# Fitting a minibinder to a Hymenobacter META domain protein

The target is a META domain-containing protein from Hymenobacter, and the binder is a 64-residue minibinder.

Target sequence: MRLPFYSASAALCLLTASLLPGCIHPVEDEPRPAEPPLLDTRWQLTILGTTPVSEMPNFFAKPDFQLSTGTGRLMAHAYCNGIGGAFTTAAENKLSFDQLTVTLATCEDDATGFENNYFMALRATRRFLVLDSTLRLFDDTNPEPVAYFRVAR

Starting binder: GLETIYFDSKNISFQDLLNLLSFIAKKVKEKDGEVEVKEISDNELLATIKTPKGKKEILIKIIQ

Predicted complex (target, then binder):
């Protein structure tokens, strides 16, 4: 047998909260799992251009990406080098980076090409989309994403 | 001091330049050095080379 509890009970609960321990808000189940926010989420790179990161042998680095509201800074780890910079967001999912920096330490194997391509993808970024807990970055002209990420675990 | 060098965009792309700097960084590493690249603008980047003997900065401008 189902209980007929409504959002109106939530408003009444505010008026009588001191009388009821643990005021229940069934409405709290109404928020669908929201997409992770672009900002302050650590994102793990899954595809760069058309190349899945998982297809790189011995690639135990977990390339990542994070935009910090506290610093206004992009922080990303490629393979053995880091990428930093400033970011700007605007309406209509606009996202761009400036003052990008990258270290050019010599990495094991052929990771230099990957790291430079990752830097170039960030440099080219002009828009984003968060969908199904994935982050997709886009340049200004290509309808396909330049990079795909999932929430880091 | 700061040195400035110029490239013509008809002869070299930003990607080509980054790849070249990565190659140079490999040679700098052989001398216990490091290279960092910073994009100043769409057509300017700053390469910072650090070795045990000191630091050198090279501003690279791509002529459009």
């Amino acid at each position: 047998m189902r209980l007929p509890f409504y959002s109106a009970s939530a408003a009444l609960c505010l008026l009588t909260a001191s009388l009821l321990p643990g005021c229940i808000h069934p409405v709290e189940d109404e928020p669908r799992p929201a997409e992770p926010p672009l900002l302050d989420t650590r994102w793990q790179l899954t595809i760069l251009g058309t190349t899945p990161v998982s297809e790189m042998p011995n690639f135990f680095a977990k390339p990542d990406f994070q935009l910090s509201t506290g610093t206004g800074r992009l922080m990303a780890h490629a393979y053995c080098n880091g990428i930093g910079g400033a970011f700007t967001t605007a309406a209509e999912n606009k996202l761009s980076f400036d003052q990008l920096t990258v270290t050019l330490a010599t990495c094991e194997d052929d990771a230099t090409g990957f790291e430079n391509n990752y830097f170039m993808a960030l440099r080219a970024t002009r828009r984003f989309l968060v969908l199904d807990s994935t982050l997709r970055l886009f340049d200004d002209t290509n309808p396909e994403p330049v990079a795909y990420f999932r929430v880091a675990r | 001091g700061l040195e400035t060098i110029y490239f013509d965009s008809k002869n070299i792309s930003f990607q080509d330049l980054l790849n070249l700097l990565s190659f140079i960084a490999k040679k700098v590493k052989e001398k216990d050095g490091e290279v960092e690249v910073k994009e100043i603008s769409d057509n300017e980047l700053l390469a910072t080379i650090k070795t045990p003997k000191g630091k050198k900065e090279i501003l690279i401008k791509i002529i459009q």

The site has a helical face, bearing Asn116, Phe119, Met120 and Arg123, beside an extended stretch from Gln99 to Leu104. The binder lays its first helix across that face and pairs its second strand with the extended stretch.

All structures and binding changes here are computed predictions, not measurements. Each step mutates the parent, meaning the best design so far. Mutated positions always belong to the binder.

## Step 1: N19M/A25V/V35A/K38R

What's the verdict on N19M/A25V/V35A/K38R?

Result: Very unfavourable, with much weaker predicted binding.

In the parent, Asn19 hydrogen-bonds to target Asn116, Ala25 and Val35 touch target Leu104, and Lys38 rests against target Gln99 and Thr101. The variant has no reliable placement, and the four mutations' effects cannot be separated.

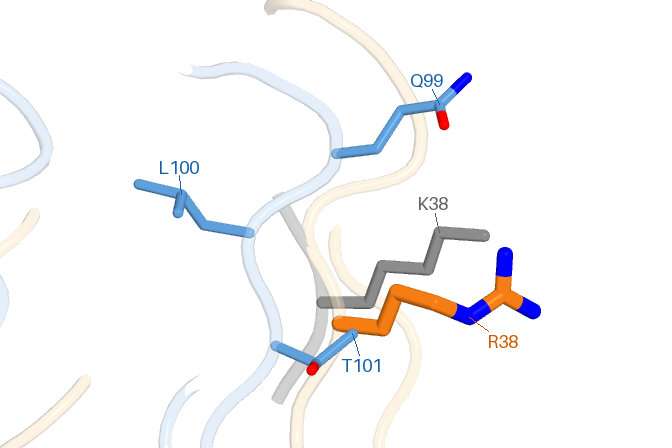
K38R near target Gln99, Leu100 and Thr101, with the old side chain gray, the new one orange and target residues blue. Only one of the repeated predictions is pictured each time, with dashes for its possible hydrogen bonds; the description keeps to bonds found in a majority of the models.

## Step 2: Q15K

Can you say whether Q15K raises predicted binding?

Result: It doesn't; predicted binding is flat.

Lysine keeps this helix position's contact with target Met120 and adds a hydrogen bond to target Asn117. That bond may simply repay the cost of ordering a flexible, charged side chain.

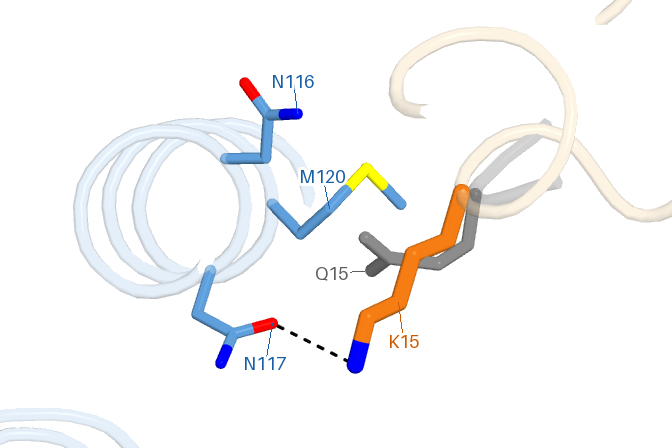
Q15K beside target Asn116, Asn117 and Met120.

## Step 3: F14L/Q15V/L18M/A25G

Does F14L/Q15V/L18M/A25G give better affinity than the parent has?

Result: No, about equal predicted affinity.

On the target's helix, Leu14 keeps Met120 and Arg123 but loses Phe119, while Val15 touches Asn116 as well as Met120. Met18 retains Asn116 and Phe119, adding a backbone hydrogen bond with the former. Gly25 only grazes target Leu104 and Thr106. Gains and losses may cancel.

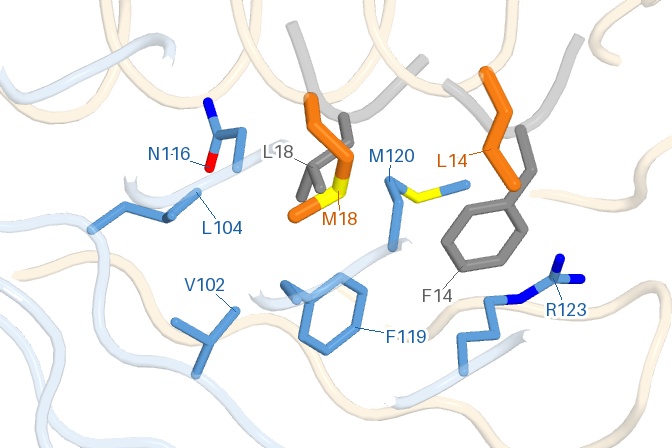
L18M and F14L facing target Asn116, Phe119, Met120 and Arg123.

## Step 4: L18K

Does the L18K variant bind less well than the parent?

Result: Yes, far less well in the prediction.

Helix residue Leu18 sits against target Asn116 and Phe119; with lysine, no convincing complex forms. Since methionine was accommodated in step 3, the likely problem is burying a charge in a greasy spot.

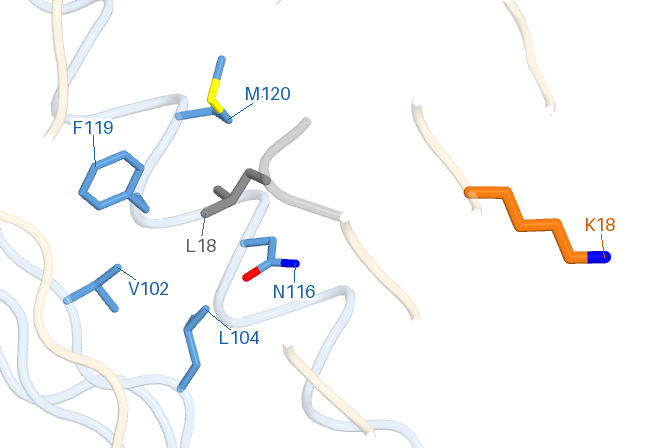
L18K laid onto the parent's pose, near target Val102, Asn116 and Phe119.

## Step 5: E39M

Is it true that E39M leaves binding unaffected?

Result: Yes, predicted binding is essentially unaffected.

Strand residue Glu39 pairs its backbone with target Leu100 and forms a salt bridge with target Arg123. Methionine keeps the pairing and packs against both residues, so nonpolar contact may compensate for the lost bridge.

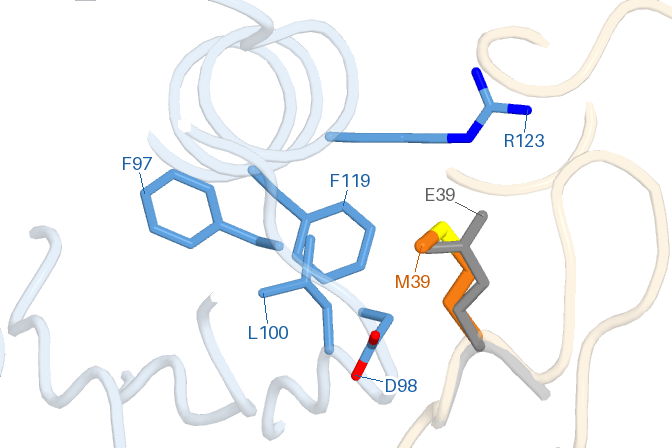
E39M near target Leu100, Phe119 and Arg123.

## Step 6: E39D

Can you tell me how binding shifts, if at all, with E39D?

Result: Predicted binding shifts upward.

Aspartate preserves the backbone pairing and the salt bridge to target Arg123, and also packs against target Leu100. The shorter acid plausibly holds its charge in place with less flexibility to lose. E39D joins the parent.

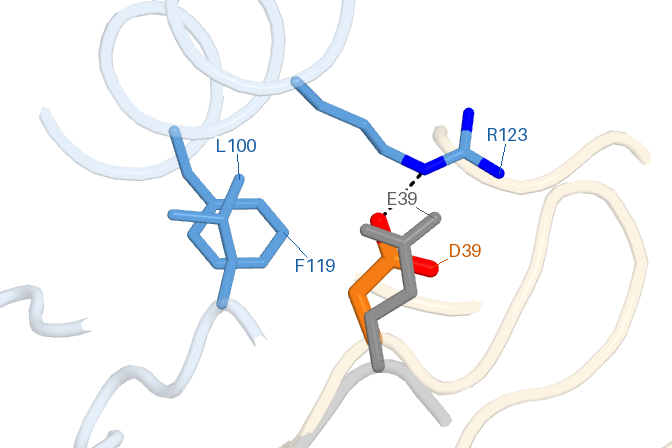
E39D beside target Leu100, Phe119 and Arg123.

## Step 7: V37L

What's the verdict on V37L?

Result: Unfavourable, with weaker predicted binding.

Val37, in the binder's strand, pairs with the backbone of target Val102 and touches target Leu104. Leucine keeps the pairing but packs against Val102 instead. Its extra length may fit poorly between the chains.

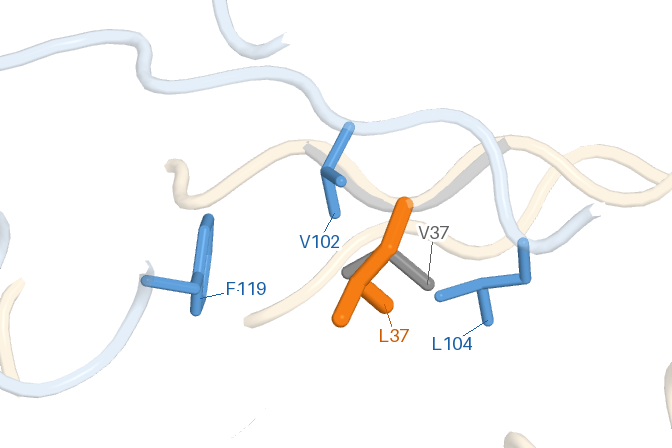
V37L among target Val102, Leu104 and Phe119.

## Step 8: F14K

Can you say whether F14K raises predicted binding?

Result: It doesn't; it lowers predicted binding sharply.

In this parent, Phe14 lies against target Met120 and Arg123. The lysine variant finds no dependable position, perhaps because it swaps a nonpolar ring for a positive charge beside that arginine.

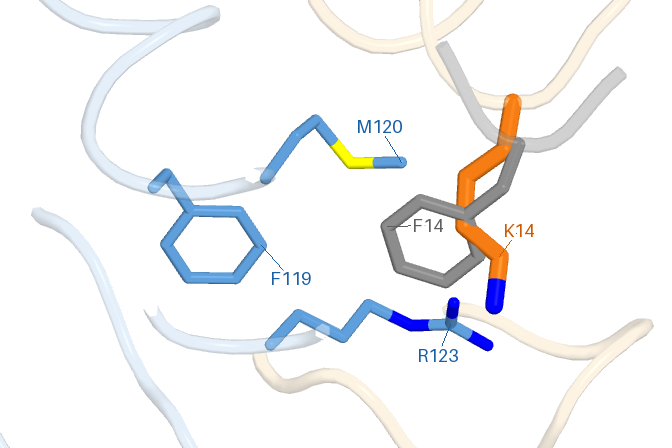
F14K near target Phe119, Met120 and Arg123.

## Step 9: F14M

Does F14M give better affinity than the parent has?

Result: Yes, better predicted affinity.

Methionine touches the same target residues, Met120 and Arg123, while binder Lys38 loses a hydrogen bond to target Gln99. These contacts don't explain the gain, though a flexible, uncharged chain may settle better than a rigid ring. F14M is carried forward.

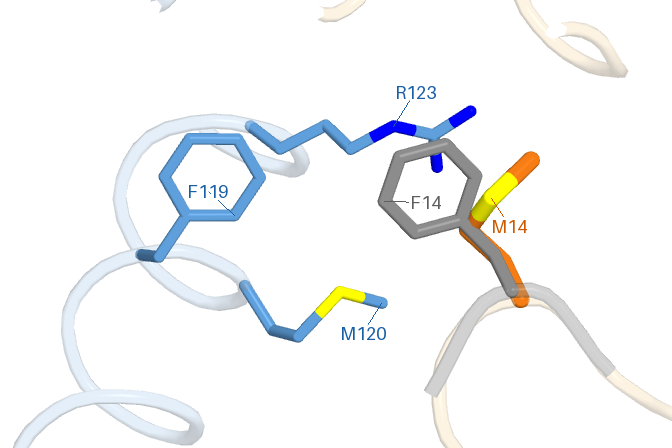
F14M facing target Phe119, Met120 and Arg123.

## Step 10: A25V

Does the A25V variant bind less well than the parent?

Result: Yes, it is predicted to bind far less well.

Helix residue Ala25 meets target Leu104, and valine leaves the docking uncertain. A branched side chain probably crowds this spot and suits the helix poorly. It may also have contributed to the loss in step 1.

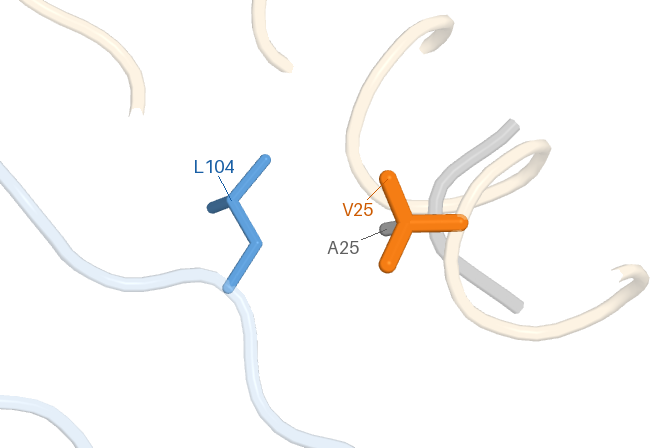
A25V next to target Leu104.

## Step 11: V37A

Is it true that V37A leaves binding unaffected?

Result: Yes, essentially unaffected in the model.

Alanine keeps the backbone bond to target Val102 but loses target Leu104, while binder Glu36 gains contact with target Thr101. So the Leu104 contact looks dispensable here, suggesting that bulk was leucine's problem in step 7.

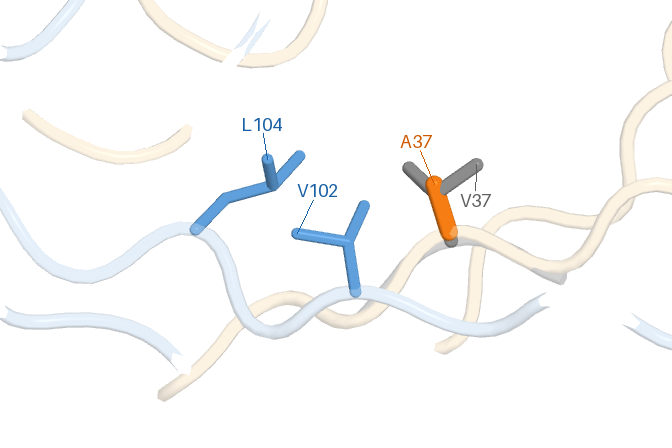
V37A beside target Val102 and Leu104.

## Step 12: S22P

How does binding shift, if at all, with S22P?

Result: Predicted binding shifts steeply downward.

Ser22 hydrogen-bonds to target Asn116; the proline variant has no trustworthy pose. Proline removes the hydroxyl and tends to break helices, and either could be responsible.

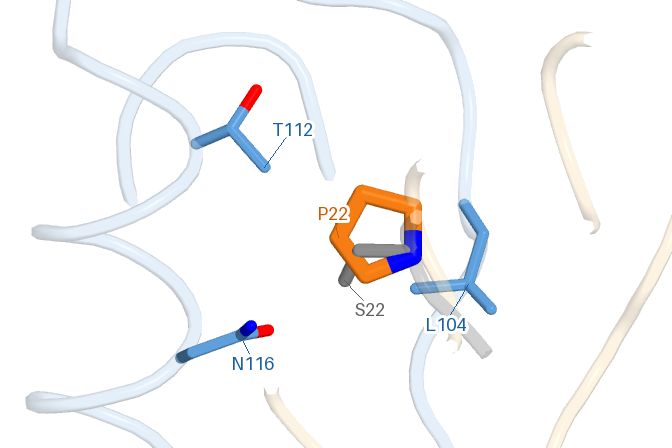
S22P near target Leu104, Thr112 and Asn116.

## Step 13: L21F/S22Q/E36H/D39L

What's the verdict on L21F/S22Q/E36H/D39L?

Result: Very unfavourable, with predicted binding much weaker.

Leu21 only brushes target Leu104, and Glu36 target Val102 and Thr103. Ser22 and Asp39, however, supply polar links to target Asn116 and Arg123. Altering both could matter, but the variant cannot be placed reliably and no single cause is established.

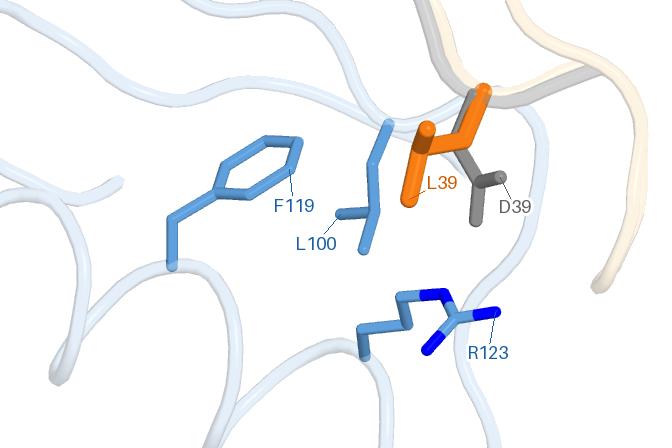
D39L near target Leu100, Phe119 and Arg123.

## Step 14: A25W/V35Y/V37L/K38V

Can you say whether A25W/V35Y/V37L/K38V raises predicted binding?

Result: It doesn't; predicted binding falls greatly.

Ala25, Val35 and Val37 all touch target Leu104, and all grow larger, while Lys38, against target Gln99 and Thr101, shrinks. No credible complex emerges. Crowding is a reasonable inference, given steps 7 and 10.

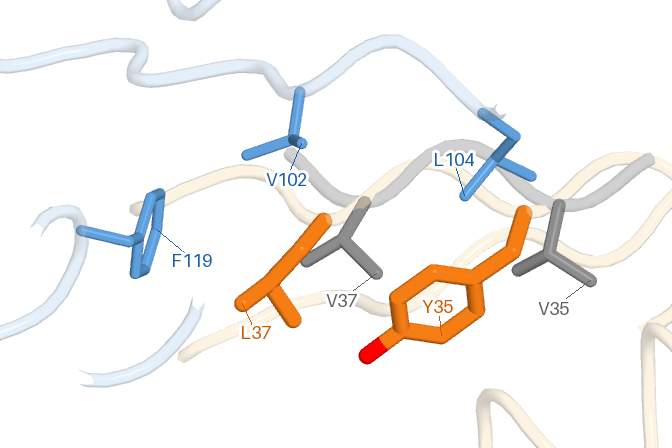
V37L and V35Y near target Val102, Leu104 and Phe119.

## Step 15: I63V

Does I63V give better affinity than the parent has?

Result: No, predicted affinity is about equal.

Position 63 lies in the binder's fourth strand, and neither residue makes lasting contact with the target. Removing a methyl group there appears to matter little.

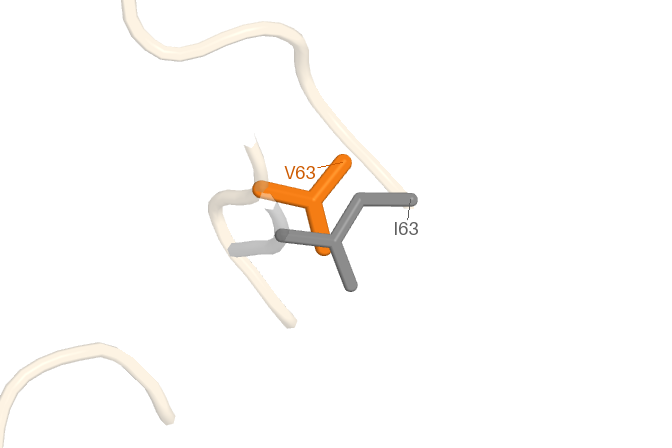
I63V, with no target residue close enough to draw.

## Step 16: I12Y/Q15K/N19D/V35M

Does the I12Y/Q15K/N19D/V35M variant bind less well than the parent?

Result: Yes, predicted binding is far weaker.

Loop position 12 stays clear of the target. Lys15 trades target Met120 for Asn116 and Asn117, Asp19 still hydrogen-bonds to Asn116, and Met35 retains its hold on target Leu104. Binder Lys38 loses target Thr101. These modest changes don't explain so large a drop.

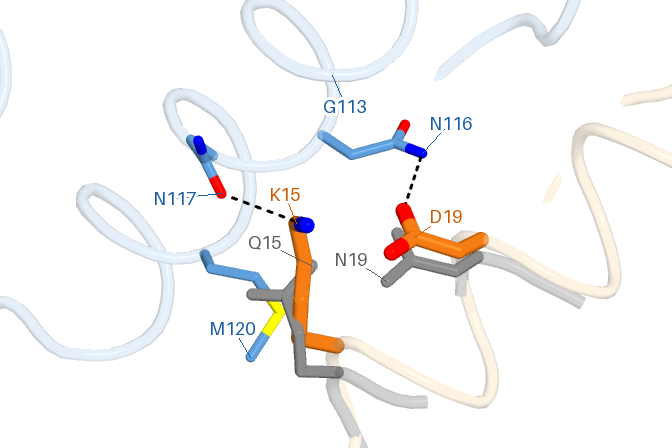
Q15K and N19D near target Asn116, Asn117 and Met120.

## Step 17: Q15K

Is it true that Q15K leaves this parent's binding unaffected?

Result: Yes, predicted binding is essentially unchanged.

As in step 2, lysine touches target Met120 and hydrogen-bonds to target Asn117. By itself, it therefore doesn't account for step 16.

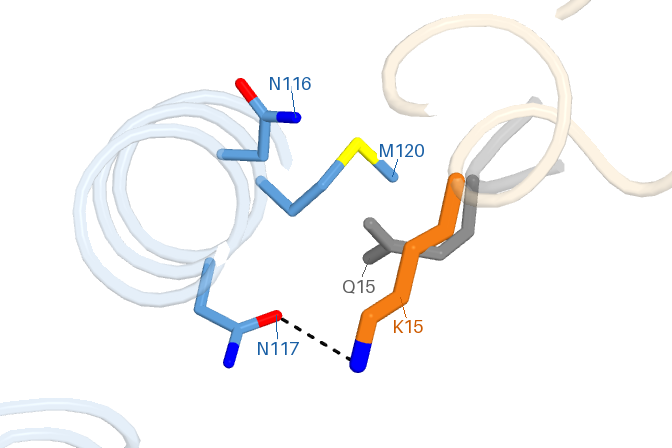
Q15K facing target Asn116, Asn117 and Met120.

## Step 18: E36Q

Can you tell me how binding shifts, if at all, with E36Q?

Result: It doesn't shift appreciably in the prediction.

Glutamine skims target Val102 and Thr103, as glutamate did, and now Thr101 too. Binder Lys38 regains its hydrogen bond to target Gln99. The charge at this peripheral strand position seems unimportant.

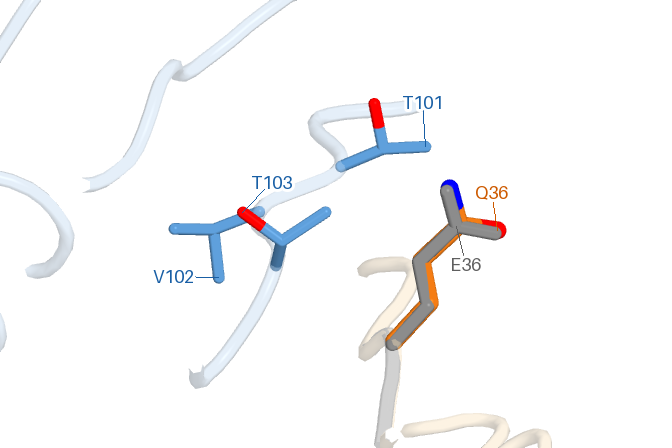
E36Q alongside target Thr101, Val102 and Thr103.

## Step 19: Q15K/V35M/V37A/I60P

What's the verdict on Q15K/V35M/V37A/I60P?

Result: Favourable: predicted binding improves.

Lys15 adds its bond to target Asn117 and keeps Met120, which binder Met14 no longer touches. Met35 preserves backbone pairing and packing with target Leu104; Ala37 keeps only its backbone bond to target Val102. Position 60, in the fourth strand, stays off the interface.

Q15K and V37A were each neutral alone, and V35M appeared in a losing combination. Perhaps Met35 uses room freed by Ala37, but no mutation can be credited individually. All four are kept.

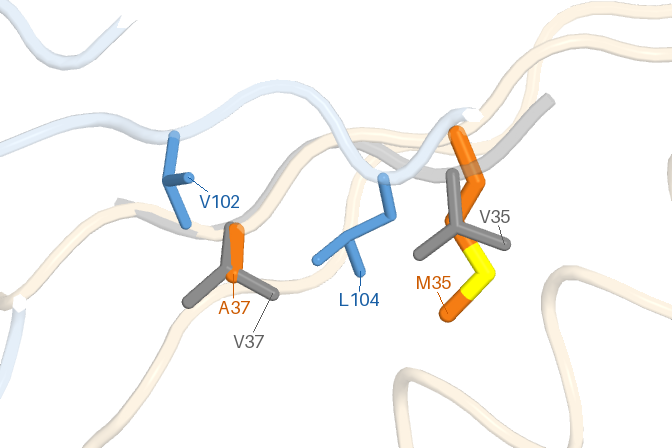
V37A and V35M beside target Val102 and Leu104.

## What this target wants

The best design comes from step 19 and carries F14M/Q15K/V35M/V37A/E39D/I60P. Its interface is confidently modelled, and its predicted binding is far better than the starting binder's.

Final binder: GLETIYFDSKNISMKDLLNLLSFIAKKVKEKDGEMEAKDISDNELLATIKTPKGKKEILPKIIQ

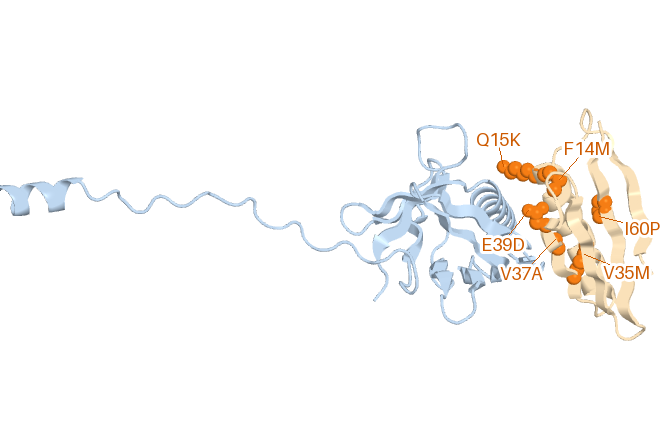
The final complex, with the target pale blue, the binder pale orange and side chains that differ from the start as orange spheres.

Along the binder's helix, the predictions favor nonpolar side chains at 14 and 18: methionine against target Arg123 and leucine against target Phe119. Asn19 and Ser22 supply hydrogen bonds to target Asn116, while position 15 accepts glutamine or lysine. Position 25 should stay small beside target Leu104. In the final model, binder Lys26 also forms a salt bridge with target Asp109.

Along the strand, binder positions 35, 37 and 39 pair with the backbone of target Leu104, Val102 and Leu100. The predictions favor valine or methionine at 35, alanine or valine at 37, and aspartate at 39 to meet target Arg123, which also has backbone hydrogen bonds with binder Ser41 and Asp42.

They disfavor lysine at 14 or 18, proline at 22, and added bulk at 25 or 37.